A methionine at the end of a short helix, just before a cysteine-rich loop, marks the binding site on this target, a 2Fe-2S ferredoxin-type domain-containing protein from Planktothrix. The binder is a helical minibinder of 85 residues. All structures and binding effects here are computed, and none is measured.

Target sequence: MGNIRFVSENQEIIAADGANLRIKALENQIDLYTFTGKMMNCGGYGQCGTCIVEIVEGIDNLPPRTEAEARILKKKPDSYRLACQTIVNGPISVQTKPQKRK

Starting binder: GPSHPLSDREAFRAMLAFKRELMRIRRQYARQGGRPSPALRRRFENHKRRFRRVAKFVVSEEMLEYVEIMKNFIDSQEDLFRKNQ

Folding the sequences together gives this model.
């Protein structure tokens, strides 16, 4: 059990270990996607790269990047993850839509 | 195919159409148990060829974001086709 804190949205949610970050974000009405991402996302299959987030705290509570993440995020800092590929096993703080800030 | 730069409306419609076709290819890949038929492989090759032809005519920065997302889709599907041959 651990809090997932969405920094820009100023929201915290509680998730059991093993929770999928994309699913938890969407279930809690977090505005995870840019407009382009809303139009073009793959539905959480790890194929498109539109569910990108930055883990600002608690990255050690996540498993390593998946193969899909390694391919898509190869030029991004290790703190960048695809929400659909991110299994949460403890407290984290998440910045949604980091591509809009950079 | 196109012979001049696409407007944003044309590029947007084209990219959504390419996404829809790729998602259909992915669903068919799954229905075939991850062992794609020759017909599905041809469908994917045709999709890639058509995408590459159209993408050359996408010029606006906003629409190039859609092209990049489509490249990620195509690369991901290509990897799946390669792994299960």
């Amino acid at each position: 059990m651990g809090n997932i804190r969405f920094v820009s949205e100023n929201q915290e949610i509680i998730a059991a270990d093993g929770a999928n970050l994309r699913i938890k974000a969407l279930e809690n009405q977090i505005d995870l996607y840019t407009f382009t991402g809303k139009m073009m996302n793959c539905g959480g299959y790890g194929q498109c790269g539109t569910c990108i987030v930055e883990i600002v705290e608690g990255i050690d509570n996540l498993p390593p990047r998946t193969e899909a993440e390694a391919r898509i995020l190869k030029k991004k800092p290790d703190s960048y993850r695809l929400a659909c590929q991110t299994i949460v096993n403890g407290p984290i703080s998440v910045q949604t839509k980091p591509q809009k800030r950079k | 195919g196109p012979s001049h730069p696409l407007s944003d409306r044309e590029a947007f419609r084209a990219m959504l159409a390419f996404k829809r076709e790729l998602m259909r290819i992915r669903r068919q890949y799954a229905r075939q148990g991850g062992r794609p038929s020759p017909a599905l492989r041809r469908r994917f090759e045709n999709h890639k060829r058509r995408f590459r032809r159209v993408a050359k005519f996408v010029v606006s920065e906003e629409m190039l974001e859609y092209v990049e997302i489509m490249k990620n889709f195509i690369d991901s599907q290509e990897d799946l086709f390669r792994k299960n041959q």

Binder helices 1 and 3 meet that methionine, target M40, and the loop from N41 to T50. Each design mutates the parent, meaning the best design so far.

What do A30D and H47Y do together? Binder A30, in helix 1, and H47, in helix 2, have no lasting contact with the target. The design is predicted to bind more weakly. Neither new residue gains a partner, so the contacts leave this unexplained.

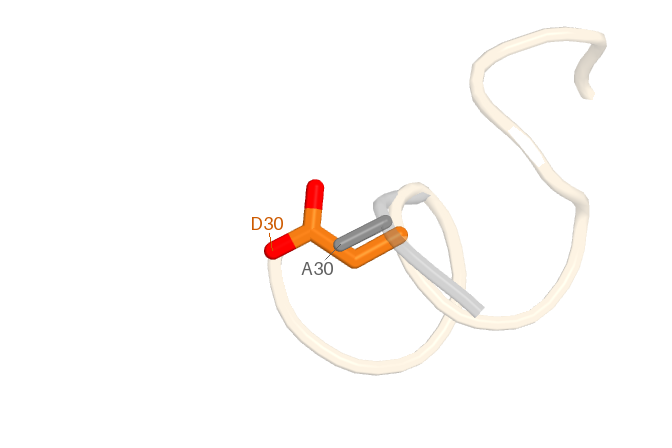
A30D, with the old side chain gray and the new one orange; target residues, blue in close-ups, are too distant to appear. These views use one predicted model apiece and draw its polar contacts as dashes; the text counts only contacts that most of the models share.

Does E78D matter? Binder E78 lies in helix 3 without engaging the target. Predicted binding is about the same, and the parent stays. Aspartate also makes no steady contact and keeps the charge, which probably explains the tolerance.

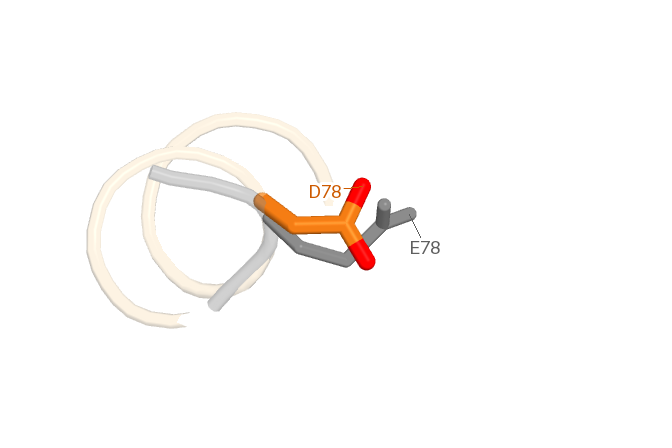
E78D, with no target residue near enough to draw.

How do L16M and F73M fare? Binder L16, in helix 1, rests on target M39, while F73, in helix 3, lies against target C42, Q47 and C48. The pair is predicted to impair binding. Both methionines keep those contacts. Flexible chains may fit less snugly, though neither mutation can be blamed alone.

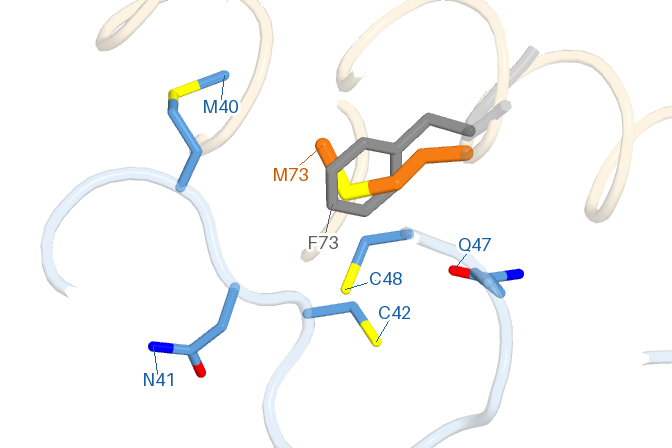
F73M beside target M40, N41, C42, Q47 and C48.

What follows from R26V? Binder R26 reaches from helix 1 to target Y45. The result is a predicted loss. Valine still touches Y45, but binder K19 loses its hydrogen bond to the target M39 backbone, and binder N72 leaves target C48. The shorter side chain may shift how the binder sits.

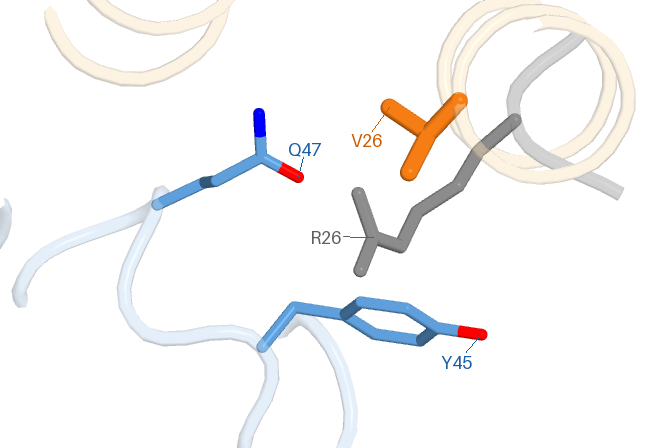
R26V with target Y45 and Q47.

What does adding a hydroxyl through F73Y do? Binder F73 covers target C42, Q47 and C48, and shares a backbone hydrogen bond with Q47. This design is predicted to bind much more tightly and becomes the parent. Tyrosine keeps those contacts and adds hydrogen bonds to the backbone of target M40, N41 and C42. Its hydroxyl likely satisfies polar groups that phenylalanine cannot. Elsewhere, binder N72 gains contact with target I72, while binder S76 loses its bond to the Q47 backbone.

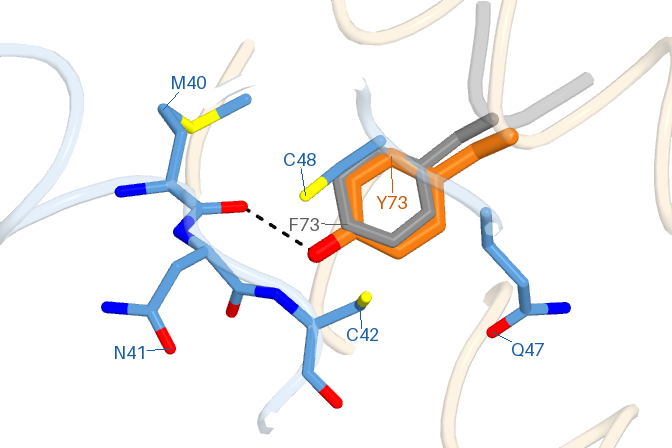
F73Y among target M40, N41, C42, Q47 and C48.

What happens with Y66A? Binder Y66, in helix 3, leans on target T36 and M40. Predicted binding is weaker. Alanine retains only M40, and despite new contacts elsewhere, binder K19 loses its bonds to the target backbone and R26 leaves target Y45. The large ring may help seat both helices.

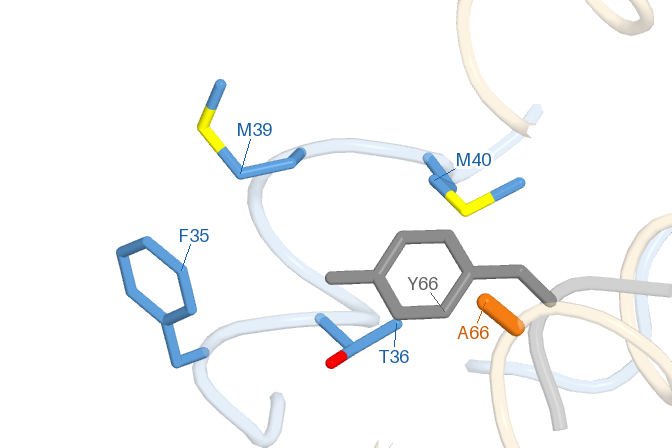
Y66A with target F35, T36, M39 and M40.

How does K19M affect the interface? Binder K19, in helix 1, lies along target M40 and hydrogen-bonds to the backbone of M39 and N41. The predicted loss is large. Methionine only grazes M40 and makes neither bond, and several other contacts rearrange. The likely cause is losing lysine's amino group, a good donor for backbone carbonyls.

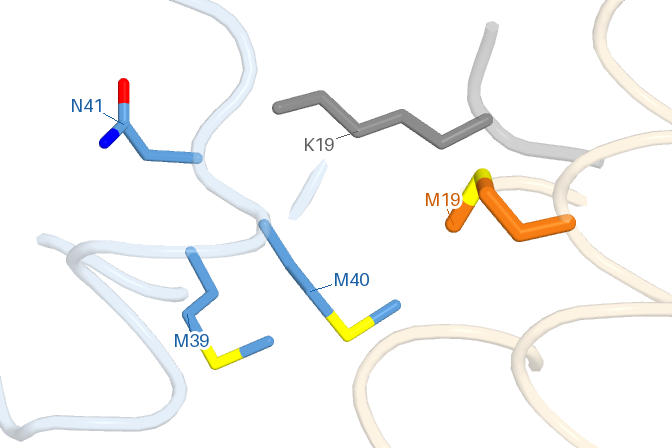
K19M beside target M39, M40 and N41.

What about F12L with M23L, both in helix 1? In this parent, binder F12 rests on target M39, and M23 brushes target C42 and Q47. The pair is predicted to be harmless, but is not carried forward. Neither leucine holds a steady contact, suggesting that the old contacts contribute little here.

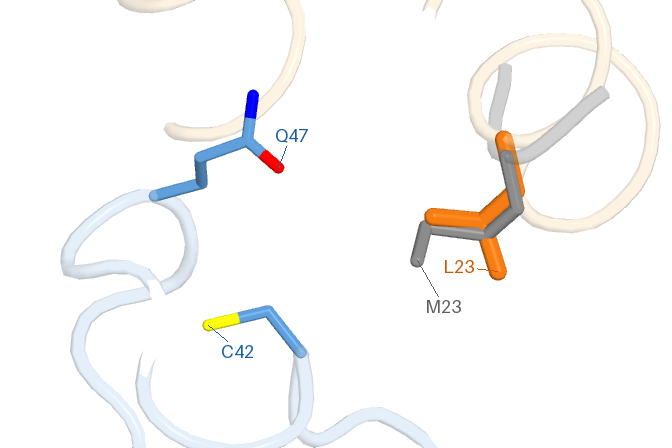
M23L with target C42 and Q47.

Where do K19Y and I69L lead? Binder K19 bonds to the target backbone at M39 and N41, while I69, in helix 3, sits against target M40 and T50. Predicted binding is far weaker. The model cannot place the binder reliably, so new contacts cannot be read. Losing lysine is a plausible cause given K19M, but I69L may contribute.

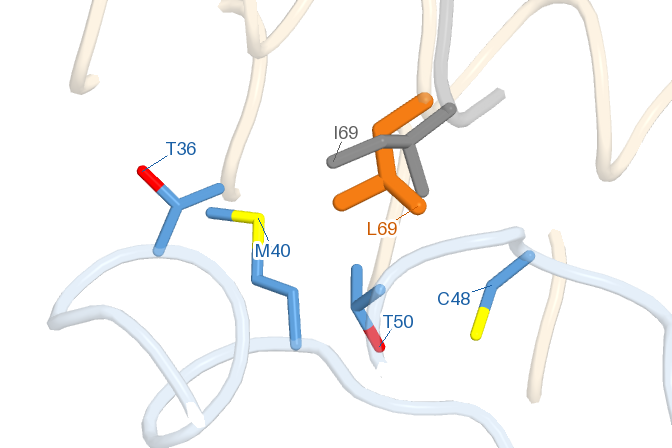
I69L with target T36, M40, C48 and T50.

Does the polar substitution F12Q change anything? The binder's F12 ring touches target M39. Predicted binding holds roughly level, and the parent is retained. Glutamine skims target F35 and M39, while binder L16 picks up target M40. As with leucine, the ring appears dispensable.

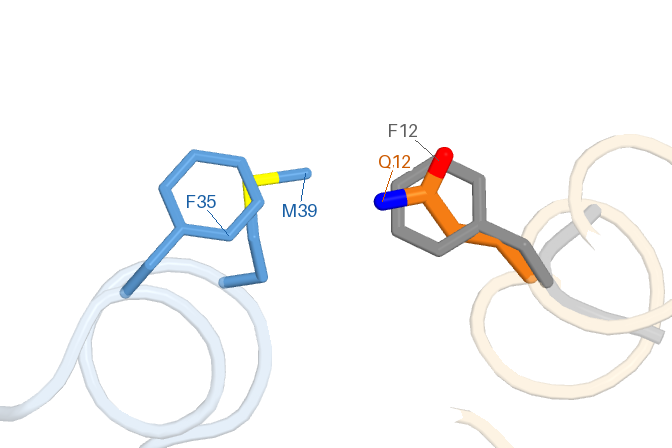
F12Q near target F35 and M39.

What comes of adding a charge with S76K? Binder S76, in helix 3, sits against target Q47. The mutation is predicted to be very harmful. Lysine keeps that contact but brings its positive charge close to target R71, so repulsion is the likely reason.

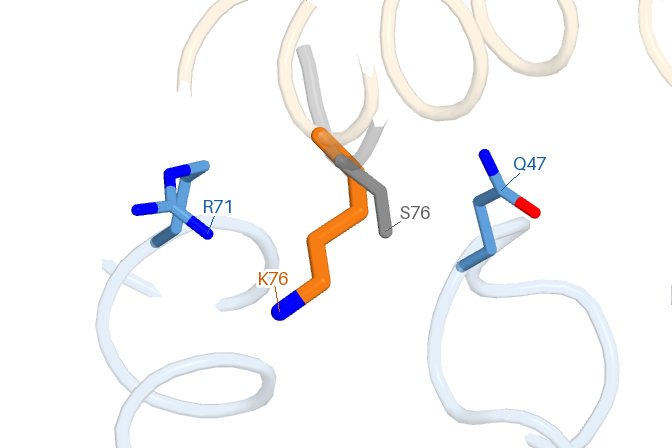
S76K with target Q47 and R71.

How do L22Q and A30D behave together? Neither of these helix 1 positions steadily touches the target in the parent. There is a predicted gain, and this design becomes the parent. Binder Q22 lightly touches target Q47, and D30 does the same with Y45. Binder M23 now meets Y45, and Q77 hydrogen-bonds to Q47. The pair may settle the binder against the loop, but neither mutation is tested alone, and A30D earlier accompanies a predicted loss with H47Y.

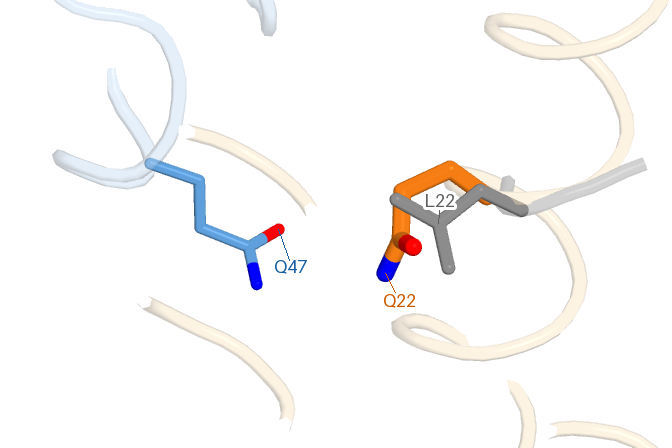
L22Q beside target Q47.

What is the effect of Y66L with Y73T? Binder Y66 covers target T36 and M40, while Y73 lies on the loop and bonds to the backbone of target M40 through C42. The design is predicted to bind far more weakly. Leucine keeps its partners, but threonine touches only Q47, and binder N72 loses target C48. The contacts point toward position 73, although Y66L may share the cost.

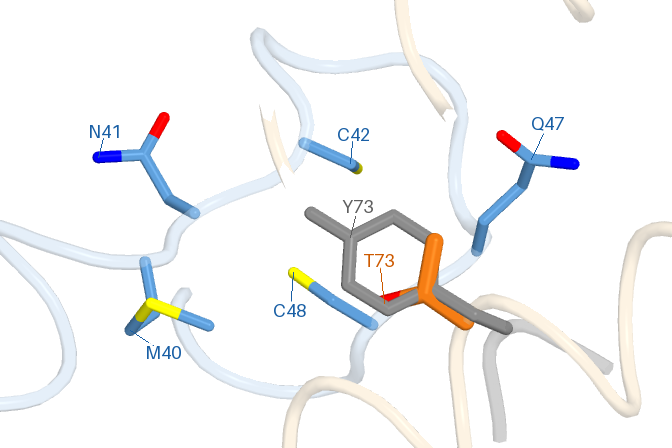
Y73T with target M40, N41, C42, Q47 and C48.

Do L16Y and M23Q make a difference? Binder L16 contacts target M39, and M23 contacts target C42 and Y45. Little change in binding is predicted, so the parent stays. Tyrosine still rests on M39, glutamine only brushes target N41, and binder K19 loses its bond to N41. This edge of the interface seems to tolerate some rearrangement.

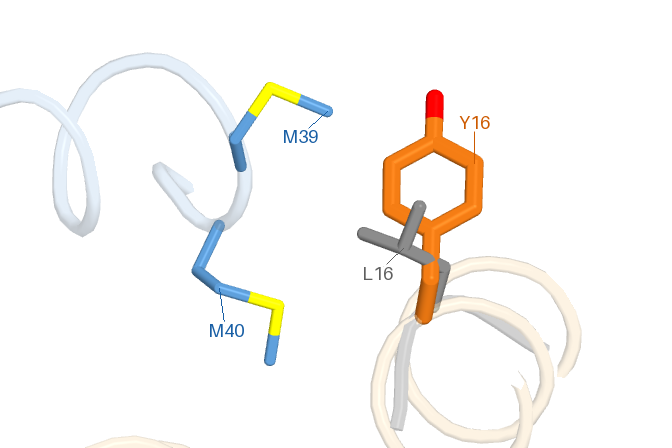
L16Y beside target M39 and M40.

What results from M23H and V59P? Binder M23 lies against target C42 and Y45, whereas V59 sits in a binder loop with no steady target partner. Together they are predicted to impair binding. Histidine grazes target N41 and C42, binder K19 loses its N41 bond, and R26 leaves target Y45 and Q47. Proline makes no lasting contact. Since other M23 replacements are tolerated, proline may be distorting its loop, but histidine could also be responsible.

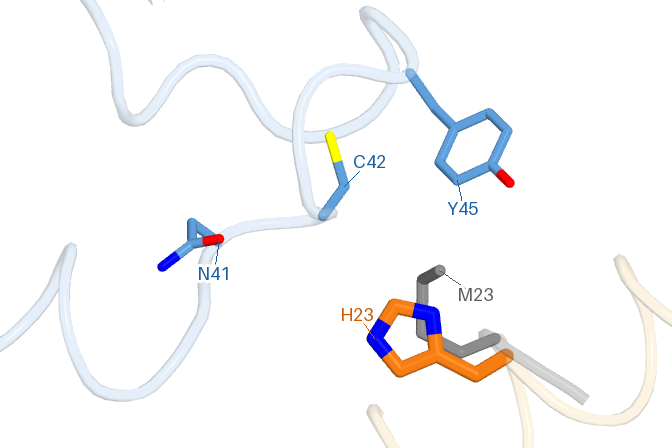
M23H with target N41, C42 and Y45.

What does Y73V do alone? Binder Y73 combines loop packing with hydrogen bonds to the backbone of target M40, N41 and C42. Predicted binding is weaker. Valine keeps target Q47 and C48, including the backbone bond to Q47, but loses the rest, probably because it lacks both reach and a hydroxyl.

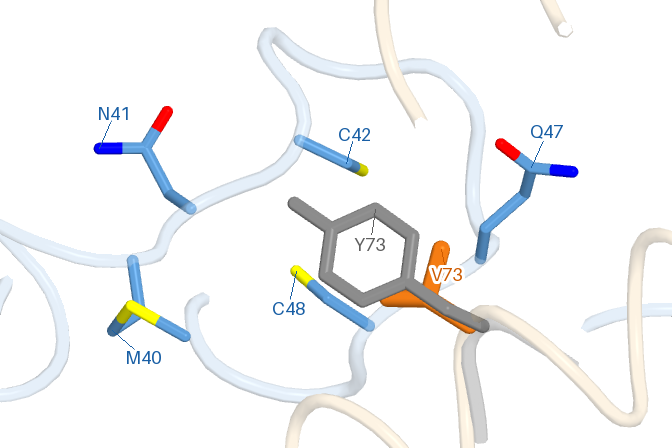
Y73V among target M40, N41, C42, Q47 and C48.

The best design overall carries L22Q, A30D and F73Y, and is predicted to bind much more tightly than the starting binder, with a confidently modelled interface.

Final binder: GPSHPLSDREAFRAMLAFKREQMRIRRQYDRQGGRPSPALRRRFENHKRRFRRVAKFVVSEEMLEYVEIMKNYIDSQEDLFRKNQ

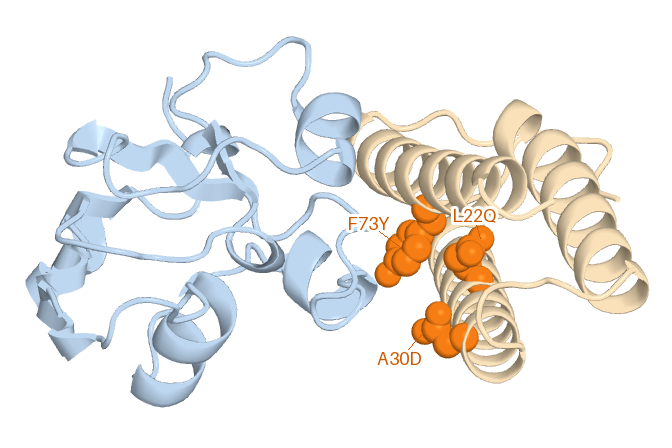
The final complex, with the target pale blue, the binder pale orange and the mutated side chains as orange spheres.

The predictions favor a binder that hydrogen-bonds to the target backbone from M39 to C42, using tyrosine at position 73 and lysine at 19. Around these they favor a bulky side chain at 66 against target T36 and M40, and arginine over valine at 26 beside target Y45. Binder Q22 and D30 are favored as a pair. Binder I69 and M70 cover target M40, and D79 and K83 form salt bridges with target R71 and E67, respectively, though none is tested alone. Positions 12, 16 and 23 accept some substitutions. The predictions argue against shrinking 73, cutting 66 down to alanine, removing the amino group at 19, or placing a positive charge at 76 near target R71.